Substitutions in a minibinder against a Popillia japonica caspase recruitment domain

The target was a caspase recruitment domain from Popillia japonica.

Target sequence: MDIKQVLTLRNLHSNIVHQCNFQMLLPHLMEHCVFSREDYPLCHKNGIHLGDEILFVLPTKGPQAFNHFVRALEETKQQNIADHIMKTLNEF

Starting binder sequence: NPKVKRLEEETDDAADEVHYTEAKIRSLKHSLKKLGKYLKKKPDKNFEKMYKEIKKELKEAEKRLVVLEKEYRKVEKEYKKEKKKSQ

Co-folded model of the target and the binder:
Amino acid sequence: MDIKQVLTLRNLHSNIVHQCNFQMLLPHLMEHCVFSREDYPLCHKNGIHLGDEILFVLPTKGPQAFNHFVRALEETKQQNIADHIMKTLNEF
Amino acid sequence: NPKVKRLEEETDDAADEVHYTEAKIRSLKHSLKKLGKYLKKKPDKNFEKMYKEIKKELKEAEKRLVVLEKEYRKVEKEYKKEKKKSQ
Repeated sequence: MDIKQVLTLRNLHSNIVHQCNFQMLLPHLMEHCVFSREDYPLCHKNGIHLGDEILFVLPTKGPQAFNHFVRALEETKQQNIADHIMKTLNEF
Repeated sequence: NPKVKRLEEETDDAADEVHYTEAKIRSLKHSLKKLGKYLKKKPDKNFEKMYKEIKKELKEAEKRLVVLEKEYRKVEKEYKKEKKKSQ
């Protein structure tokens, strides 16, 4: 993941965690091969930290992980969050 | 057994806090590594400020992890004792 993409997600971390439906998002992230069975402990826990843990690990999931995350938001009708992320990225 | 169930939930909650903090630490270390590489090639005052902030946050998270691990071990020990009594 590019450094500006990393810093964008870091800056918006709290906003994304509070606004995003990660339960709907997770199957799409797995479909795009962003998450695997290696990530099972993160995906298995039903704790309040699921969104935080996804955002913590996402930057390590290859150069396309940011694009897959934004696409997953769009596919799950969370376009307002995707738009906010892209606007923040473009301001770097 | 209500006491055993309560202790199981407390142990799971403590484990969640440990896992969360470990994931946060890995994320902060990854950000510092990438940002450090970027700054070696292209100095940037805003990114240097962010680097210092992330480094401070990492130190705080590492201190918190020590506390959380101790709390986890304490409640896990109590849970195992009460579970053994109920067998």

All structures and binding changes described here were computed predictions, and none was checked by experiment.

1. The first trial made H19N, K24S and F47Y in the starting binder, the initial baseline. In helix 1, H19 had grazed target E53 and K24 had rested on target F56, while F47 in helix 2 had met target L7 and F92. The variant scored below the baseline. N19 had no steady partner, S24 kept F56, and Y47 held only L7. The added hydroxyl may have suited that nonpolar patch poorly, though any of the substitutions could have been responsible.

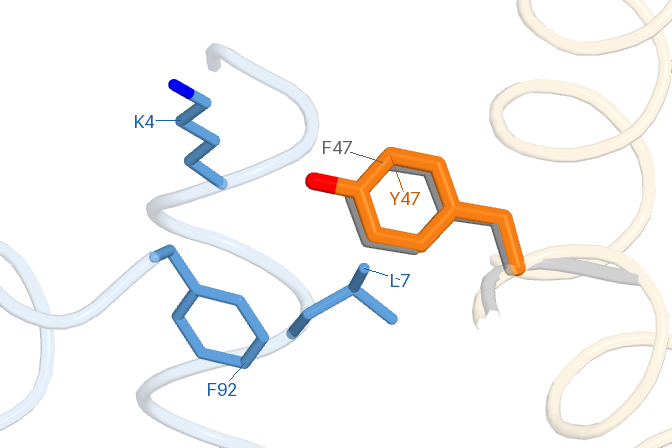
F47Y beside target K4, L7 and F92, with the old side chain gray, the new one orange and target residues blue. Only one of the repeated predictions is pictured each time, with dashes for its possible hydrogen bonds; the text counts only contacts that most of the models share.

2. Next came K34L in helix 1, with M50L and I54A in helix 2. K34 had hydrogen-bonded to the target's M1 backbone and touched its V6; M50 and I54 had lain against target L7 and R10, respectively. Predicted binding was weaker. L34 contacted target I3 and V6, but its side chain could not hydrogen-bond. L50 kept L7, and the short A54 hardly reached R10. The new nonpolar contact probably did not repay those losses.

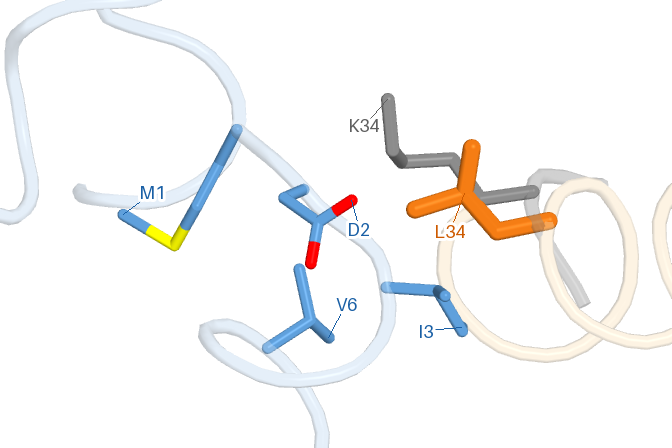
K34L with target M1, D2, I3 and V6.

3. K24Q and F47I changed the binder lysine on target F56 and the phenylalanine against target L7 and F92. The calculation disfavored the pair. Q24 stayed on F56, whereas I47 lost F92 and only brushed L7, suggesting that a shorter, branched side chain lacked the ring's reach.

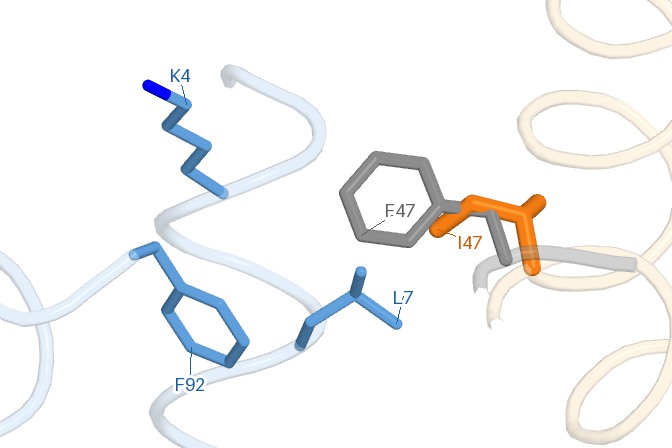
F47I with target K4, L7 and F92.

4. D16T and E17Y replaced neighboring acids in helix 1. D16 had lightly touched target K45 and H49, and E17 had hydrogen-bonded to H49. This design was far inferior by the score. T16 merely grazed K45, and Y17 found no lasting partner. Losing the H49 bond was a plausible cause, although removing negative charge near K45 may also have mattered.

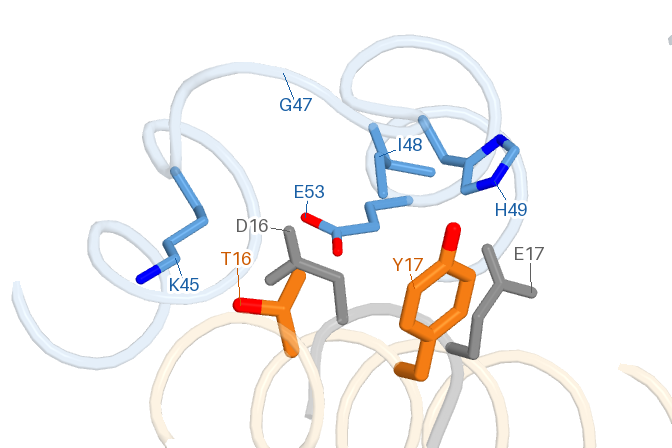
D16T and E17Y with target K45, G47, I48, H49 and E53.

5. H19Y, S27G and H30Y all fell in helix 1. H19 had skimmed target E53, S27 had lain on target F56, and H30 had contacted target P59 and T60, hydrogen-bonding to the P59 backbone. The variant was predicted to bind more tightly and became the baseline. Y30 kept those contacts and added a bond to the target's M1 backbone, perhaps through tyrosine's longer reach. Y19 met target P41, G27 scarcely touched F56, and binder A23 gained target E53. Glycine may have let the helix settle closer, but the individual contributions were not separated.

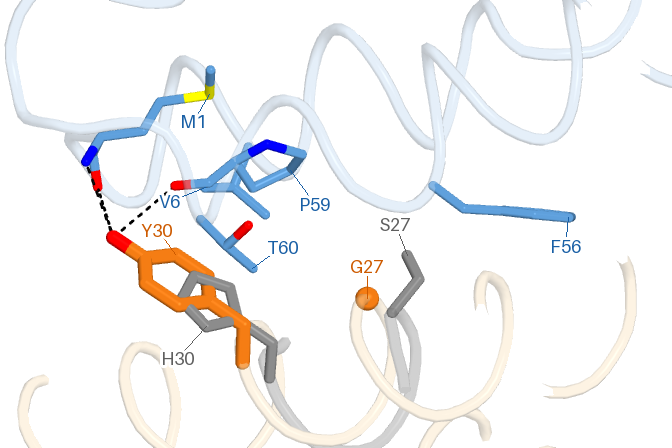
H30Y and S27G with target M1, V6, F56, P59 and T60.

6. D16S and A23L altered an aspartate loosely touching target H44, H49 and E53, and a helix 1 alanine seated against target E53 and F56. The result scored below the baseline. S16 grazed target N46, L23 added target V57, and binder Y19 and M50 gained target E53 and F92, respectively. These richer contacts did not explain the decline; leucine may have been too bulky for the site.

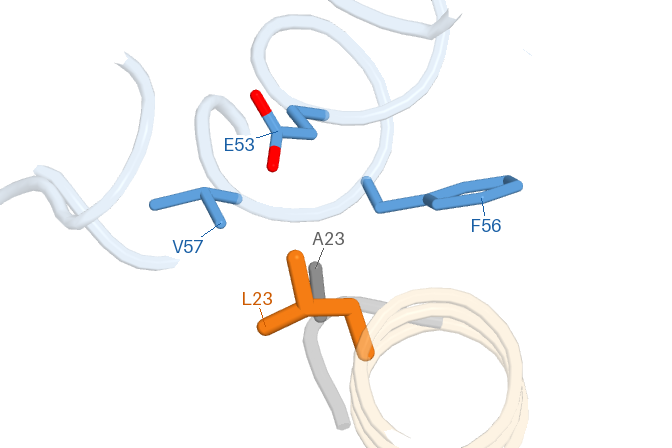
A23L with target E53, F56 and V57.

7. D16A changed the same aspartate, this time with R26I, a helix 1 position where arginine had only skimmed target V57 and T60. The calculation favored this pair, and both were carried forward. A16 lightly touched target I48, H49 and E53, I26 settled against V57, and binder Y30 gained target V6. Matching a branched hydrocarbon to valine was a reasonable explanation, though alanine's preference for helices could also have helped.

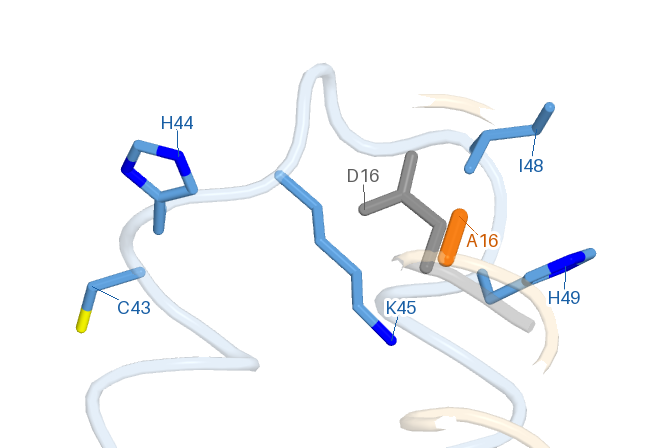
D16A with target C43, H44, K45, I48 and H49.

8. E17Q, Y20R and L28V were combined in helix 1. E17 had hydrogen-bonded to target H49, Y20 had spanned target H49, D52 and F56, and L28 had brushed target R10. The variant was predicted to bind more weakly. R20 kept the tyrosine's partners and formed a salt bridge with D52, but Q17 lost the hydrogen bond and V28 had no stable contact. As in trial 4, giving up the H49 bond may have been costly.

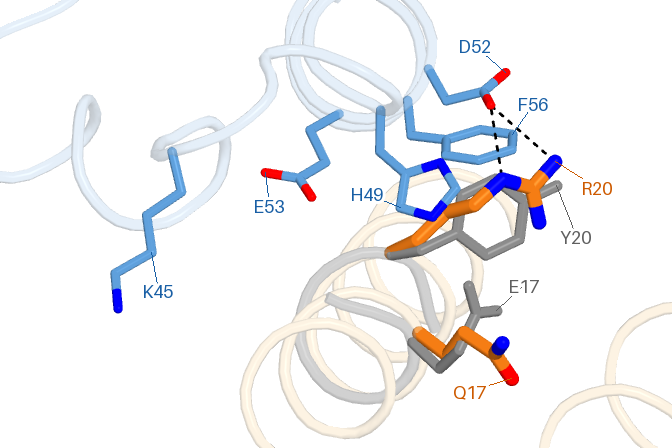
Y20R and E17Q with target K45, H49, D52, E53 and F56.

9. A23K and L35K placed lysines in helix 1, where alanine had met target E53 and F56 and leucine had met target I3. Predicted binding was far weaker. The complex could not be modelled with confidence, so new contacts were unknown. A long, charged side chain may have crowded position 23, mismatched the nonpolar I3, or both.

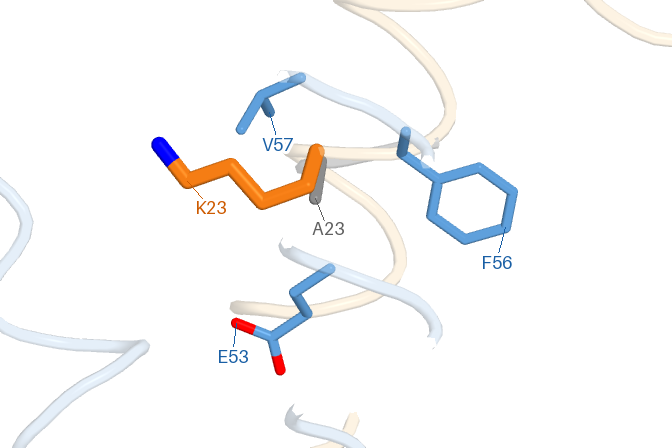
A23K, laid onto the earlier design's pose, with target E53, F56 and V57.

10. Y30I and F47V exchanged binder rings for branched side chains. Y30 had bonded to the target backbone at M1 and P59 and touched its V6, P59 and T60; F47 had rested on target L7. The variant scored far below the baseline. No reliable binding arrangement emerged. Neither replacement offered the same reach, and isoleucine lacked a hydroxyl, so both helices may have lost support at once.

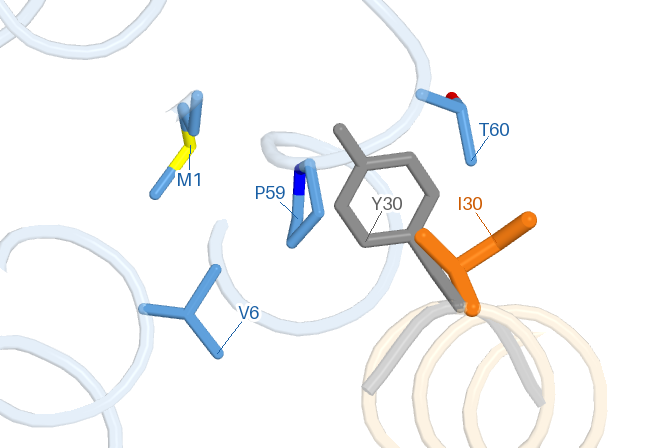
Y30I with target M1, V6, P59 and T60.

11. L35E and E57N changed the leucine on target I3 and the helix 2 glutamate that formed a salt bridge with target R10. The calculation strongly disfavored them. The binder's placement was too uncertain to read contacts. A charge facing I3 was again suspect, as in trial 9, and neutral asparagine could not have preserved the salt bridge.

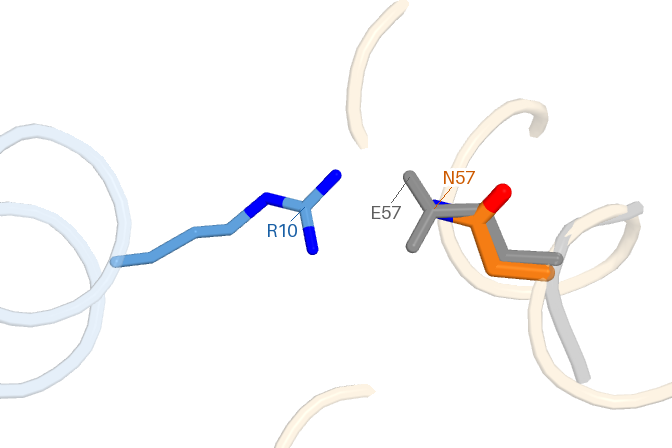
E57N, laid onto the earlier design's pose, with target R10.

12. I26R and I54V replaced the binder isoleucines lying against target V57 and R10, respectively. The design was inferior by the score. R26 still contacted V57, but V54 only just reached R10. Together with I54A in trial 2, this hinted that position 54 needed enough length to rest against the target arginine, although the returning charge at 26 could have shared the blame.

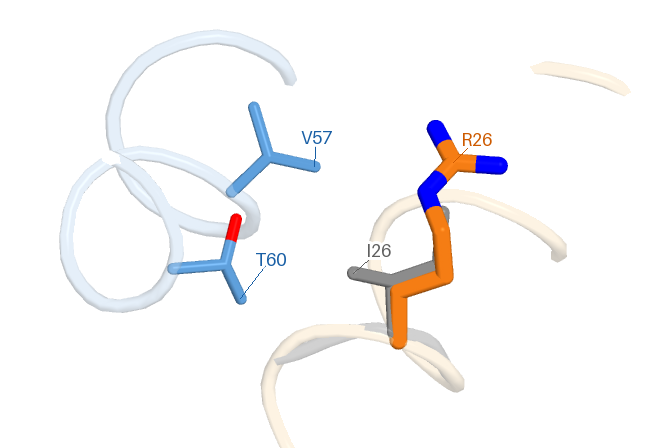
I26R with target V57 and T60.

13. Y19K and Y30W came next. In this baseline Y19 only grazed target E53, while Y30 bonded to the target's M1 and P59 backbones and touched its V6, P59 and T60. Predicted binding was weaker. K19 brushed target H44 and E53. W30 kept P59, bond included, and T60, but lost M1 and V6, suggesting that a larger ring could not stand in for tyrosine's hydroxyl.

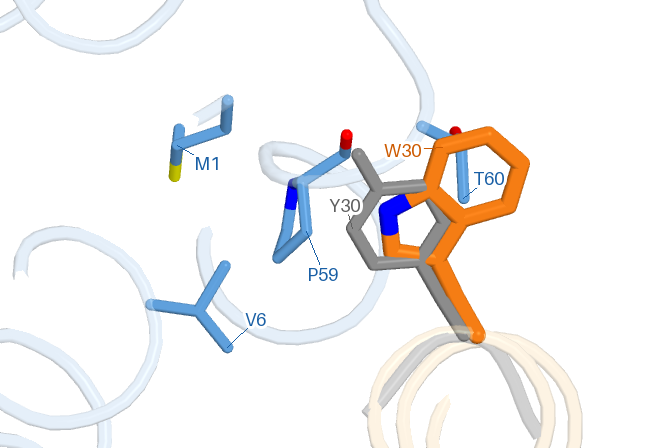
Y30W with target M1, V6, P59 and T60.

14. S31L in helix 1 was paired with K49R in helix 2. S31 had faintly touched target V6, and K49 had no regular target partner. The variant was superior by the score and became the baseline. L31 lay against target L7 and R10, although binder Y30 lost V6 and binder Y38 lost target I3. Since R49 also lacked a steady contact, the likelier source of the gain was leucine's nonpolar surface meeting L7 and the hydrocarbon stem of R10.

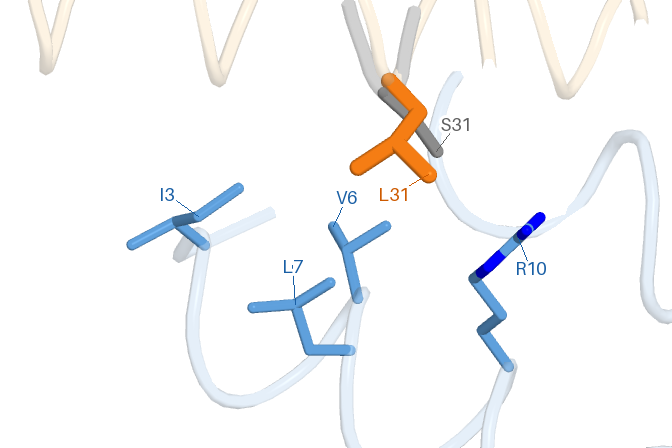
S31L with target I3, V6, L7 and R10.

15. I26Y and M50L changed an isoleucine now touching target Y40 and V57, and the methionine on target L7. This pair scored below the baseline. Y26 kept V57 but traded Y40 for target T60, while L50 only skimmed L7 and target R10. The ring may have fitted less snugly than isoleucine, or leucine may have lacked methionine's flexibility.

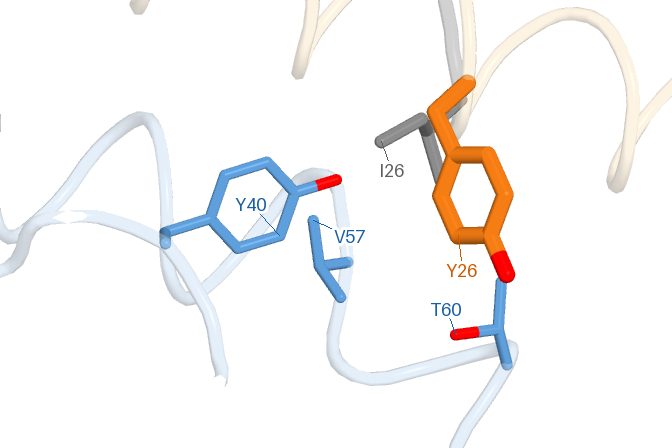
I26Y with target Y40, V57 and T60.

16. Y20R was tried with L35I. Y20 had covered target H49, D52 and F56, and L35 had rested on target I3. The design was predicted to bind more weakly. R20 retained those partners and added the D52 salt bridge, and binder E17 gained packing against H49, but I35 hardly met I3. Side-chain shape, as well as hydrophobicity, may therefore have mattered at 35.

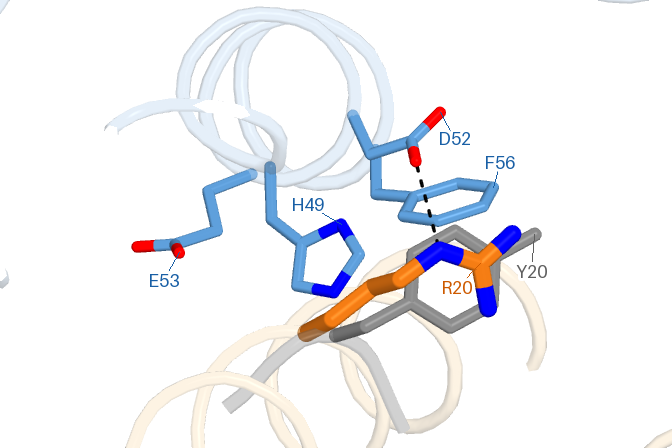
Y20R with target H49, D52, E53 and F56.

17. Y20R was then combined with I26R, replacing the same tyrosine and the isoleucine against target Y40 and V57. The calculation disfavored the combination. R20 and binder E17 behaved as in trial 16, while R26 held V57 without Y40. The salt bridge to target D52 had thus appeared in three lower-scoring designs. It may not have repaid the loss of the aromatic ring, but Y20R was never tested alone.

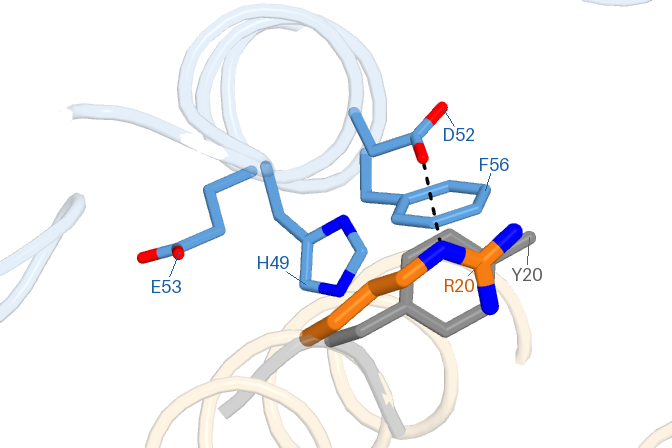
Y20R beside target H49, D52, E53 and F56.

18. Y30I and L31Q altered adjacent binder residues. Y30 had bonded to the target's M1 and P59 backbones and lain on its P59 and T60; L31 had contacted target L7 and R10. The variant was inferior by the score. I30 retained only packing against P59. Q31 touched target V6 and R10 and hydrogen-bonded to R10, but lost L7. That new bond probably could not offset the missing backbone bonds and nonpolar contact.

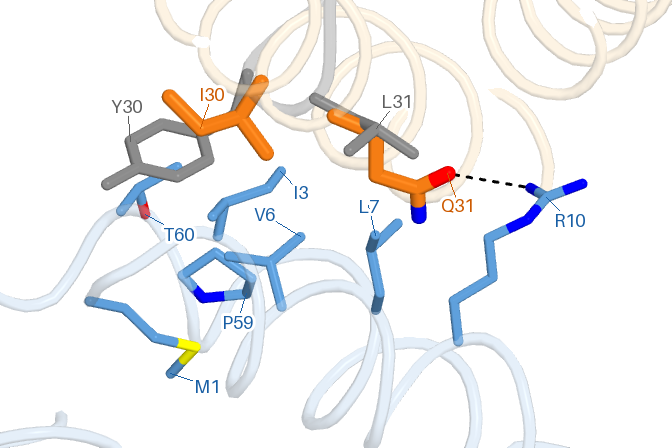
Y30I and L31Q with target M1, I3, V6, L7, R10, P59 and T60.

The best design overall came from trial 14 and carried D16A, H19Y, R26I, S27G, H30Y, S31L and K49R. It scored far above the starting binder, and its interface was predicted with confidence.

Final binder sequence: NPKVKRLEEETDDAAAEVYYTEAKIIGLKYLLKKLGKYLKKKPDKNFERMYKEIKKELKEAEKRLVVLEKEYRKVEKEYKKEKKKSQ

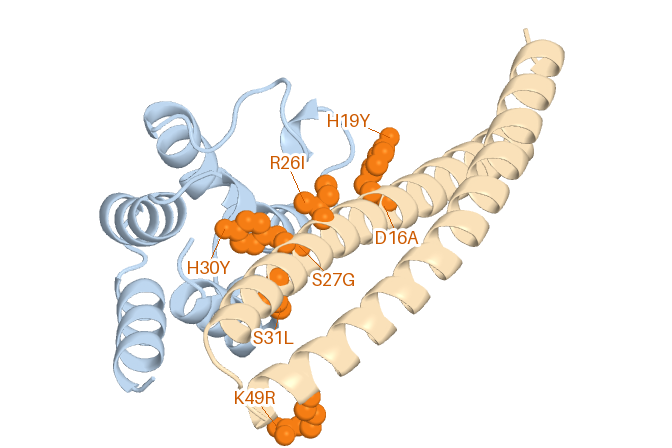
The whole final complex, with the target pale blue, the binder pale orange and side chains that differ from the start as orange spheres.

For this target, the predictions favored a largely nonpolar face on helix 1, supported by well-placed hydrogen bonds. Its center had an aromatic Y20 across target H49, D52 and F56, a small A23 against target Y40, E53 and F56, K24 on F56, and a branched I26 on target Y40 and V57. Toward one end, binder E17 bonded to target H49, binder Y19 lay on target H44 and N46, and backbone hydrogen bonds joined binder D12 and Y19 to target N46 and Y40, respectively. Toward the other, binder Y30 and K34 bonded to the target backbone, while leucines at 31 and 35 covered target L7, R10 and I3. Helix 2 supplied large nonpolar side chains, F47 and M50, for target L7, and engaged target R10 with I54 and the acidic E57.

The calculations disfavored designs with bulk at binder position 23, charge at 35, arginine at 20 or 26, shorter side chains at 47 or 54, or replacements for E17, Y30 or E57. Because substitutions always came in groups, each of these preferences remained an inference. An extra contact or salt bridge did not ensure stronger predicted binding, particularly when an existing hydrogen bond or nonpolar contact was lost in the same design.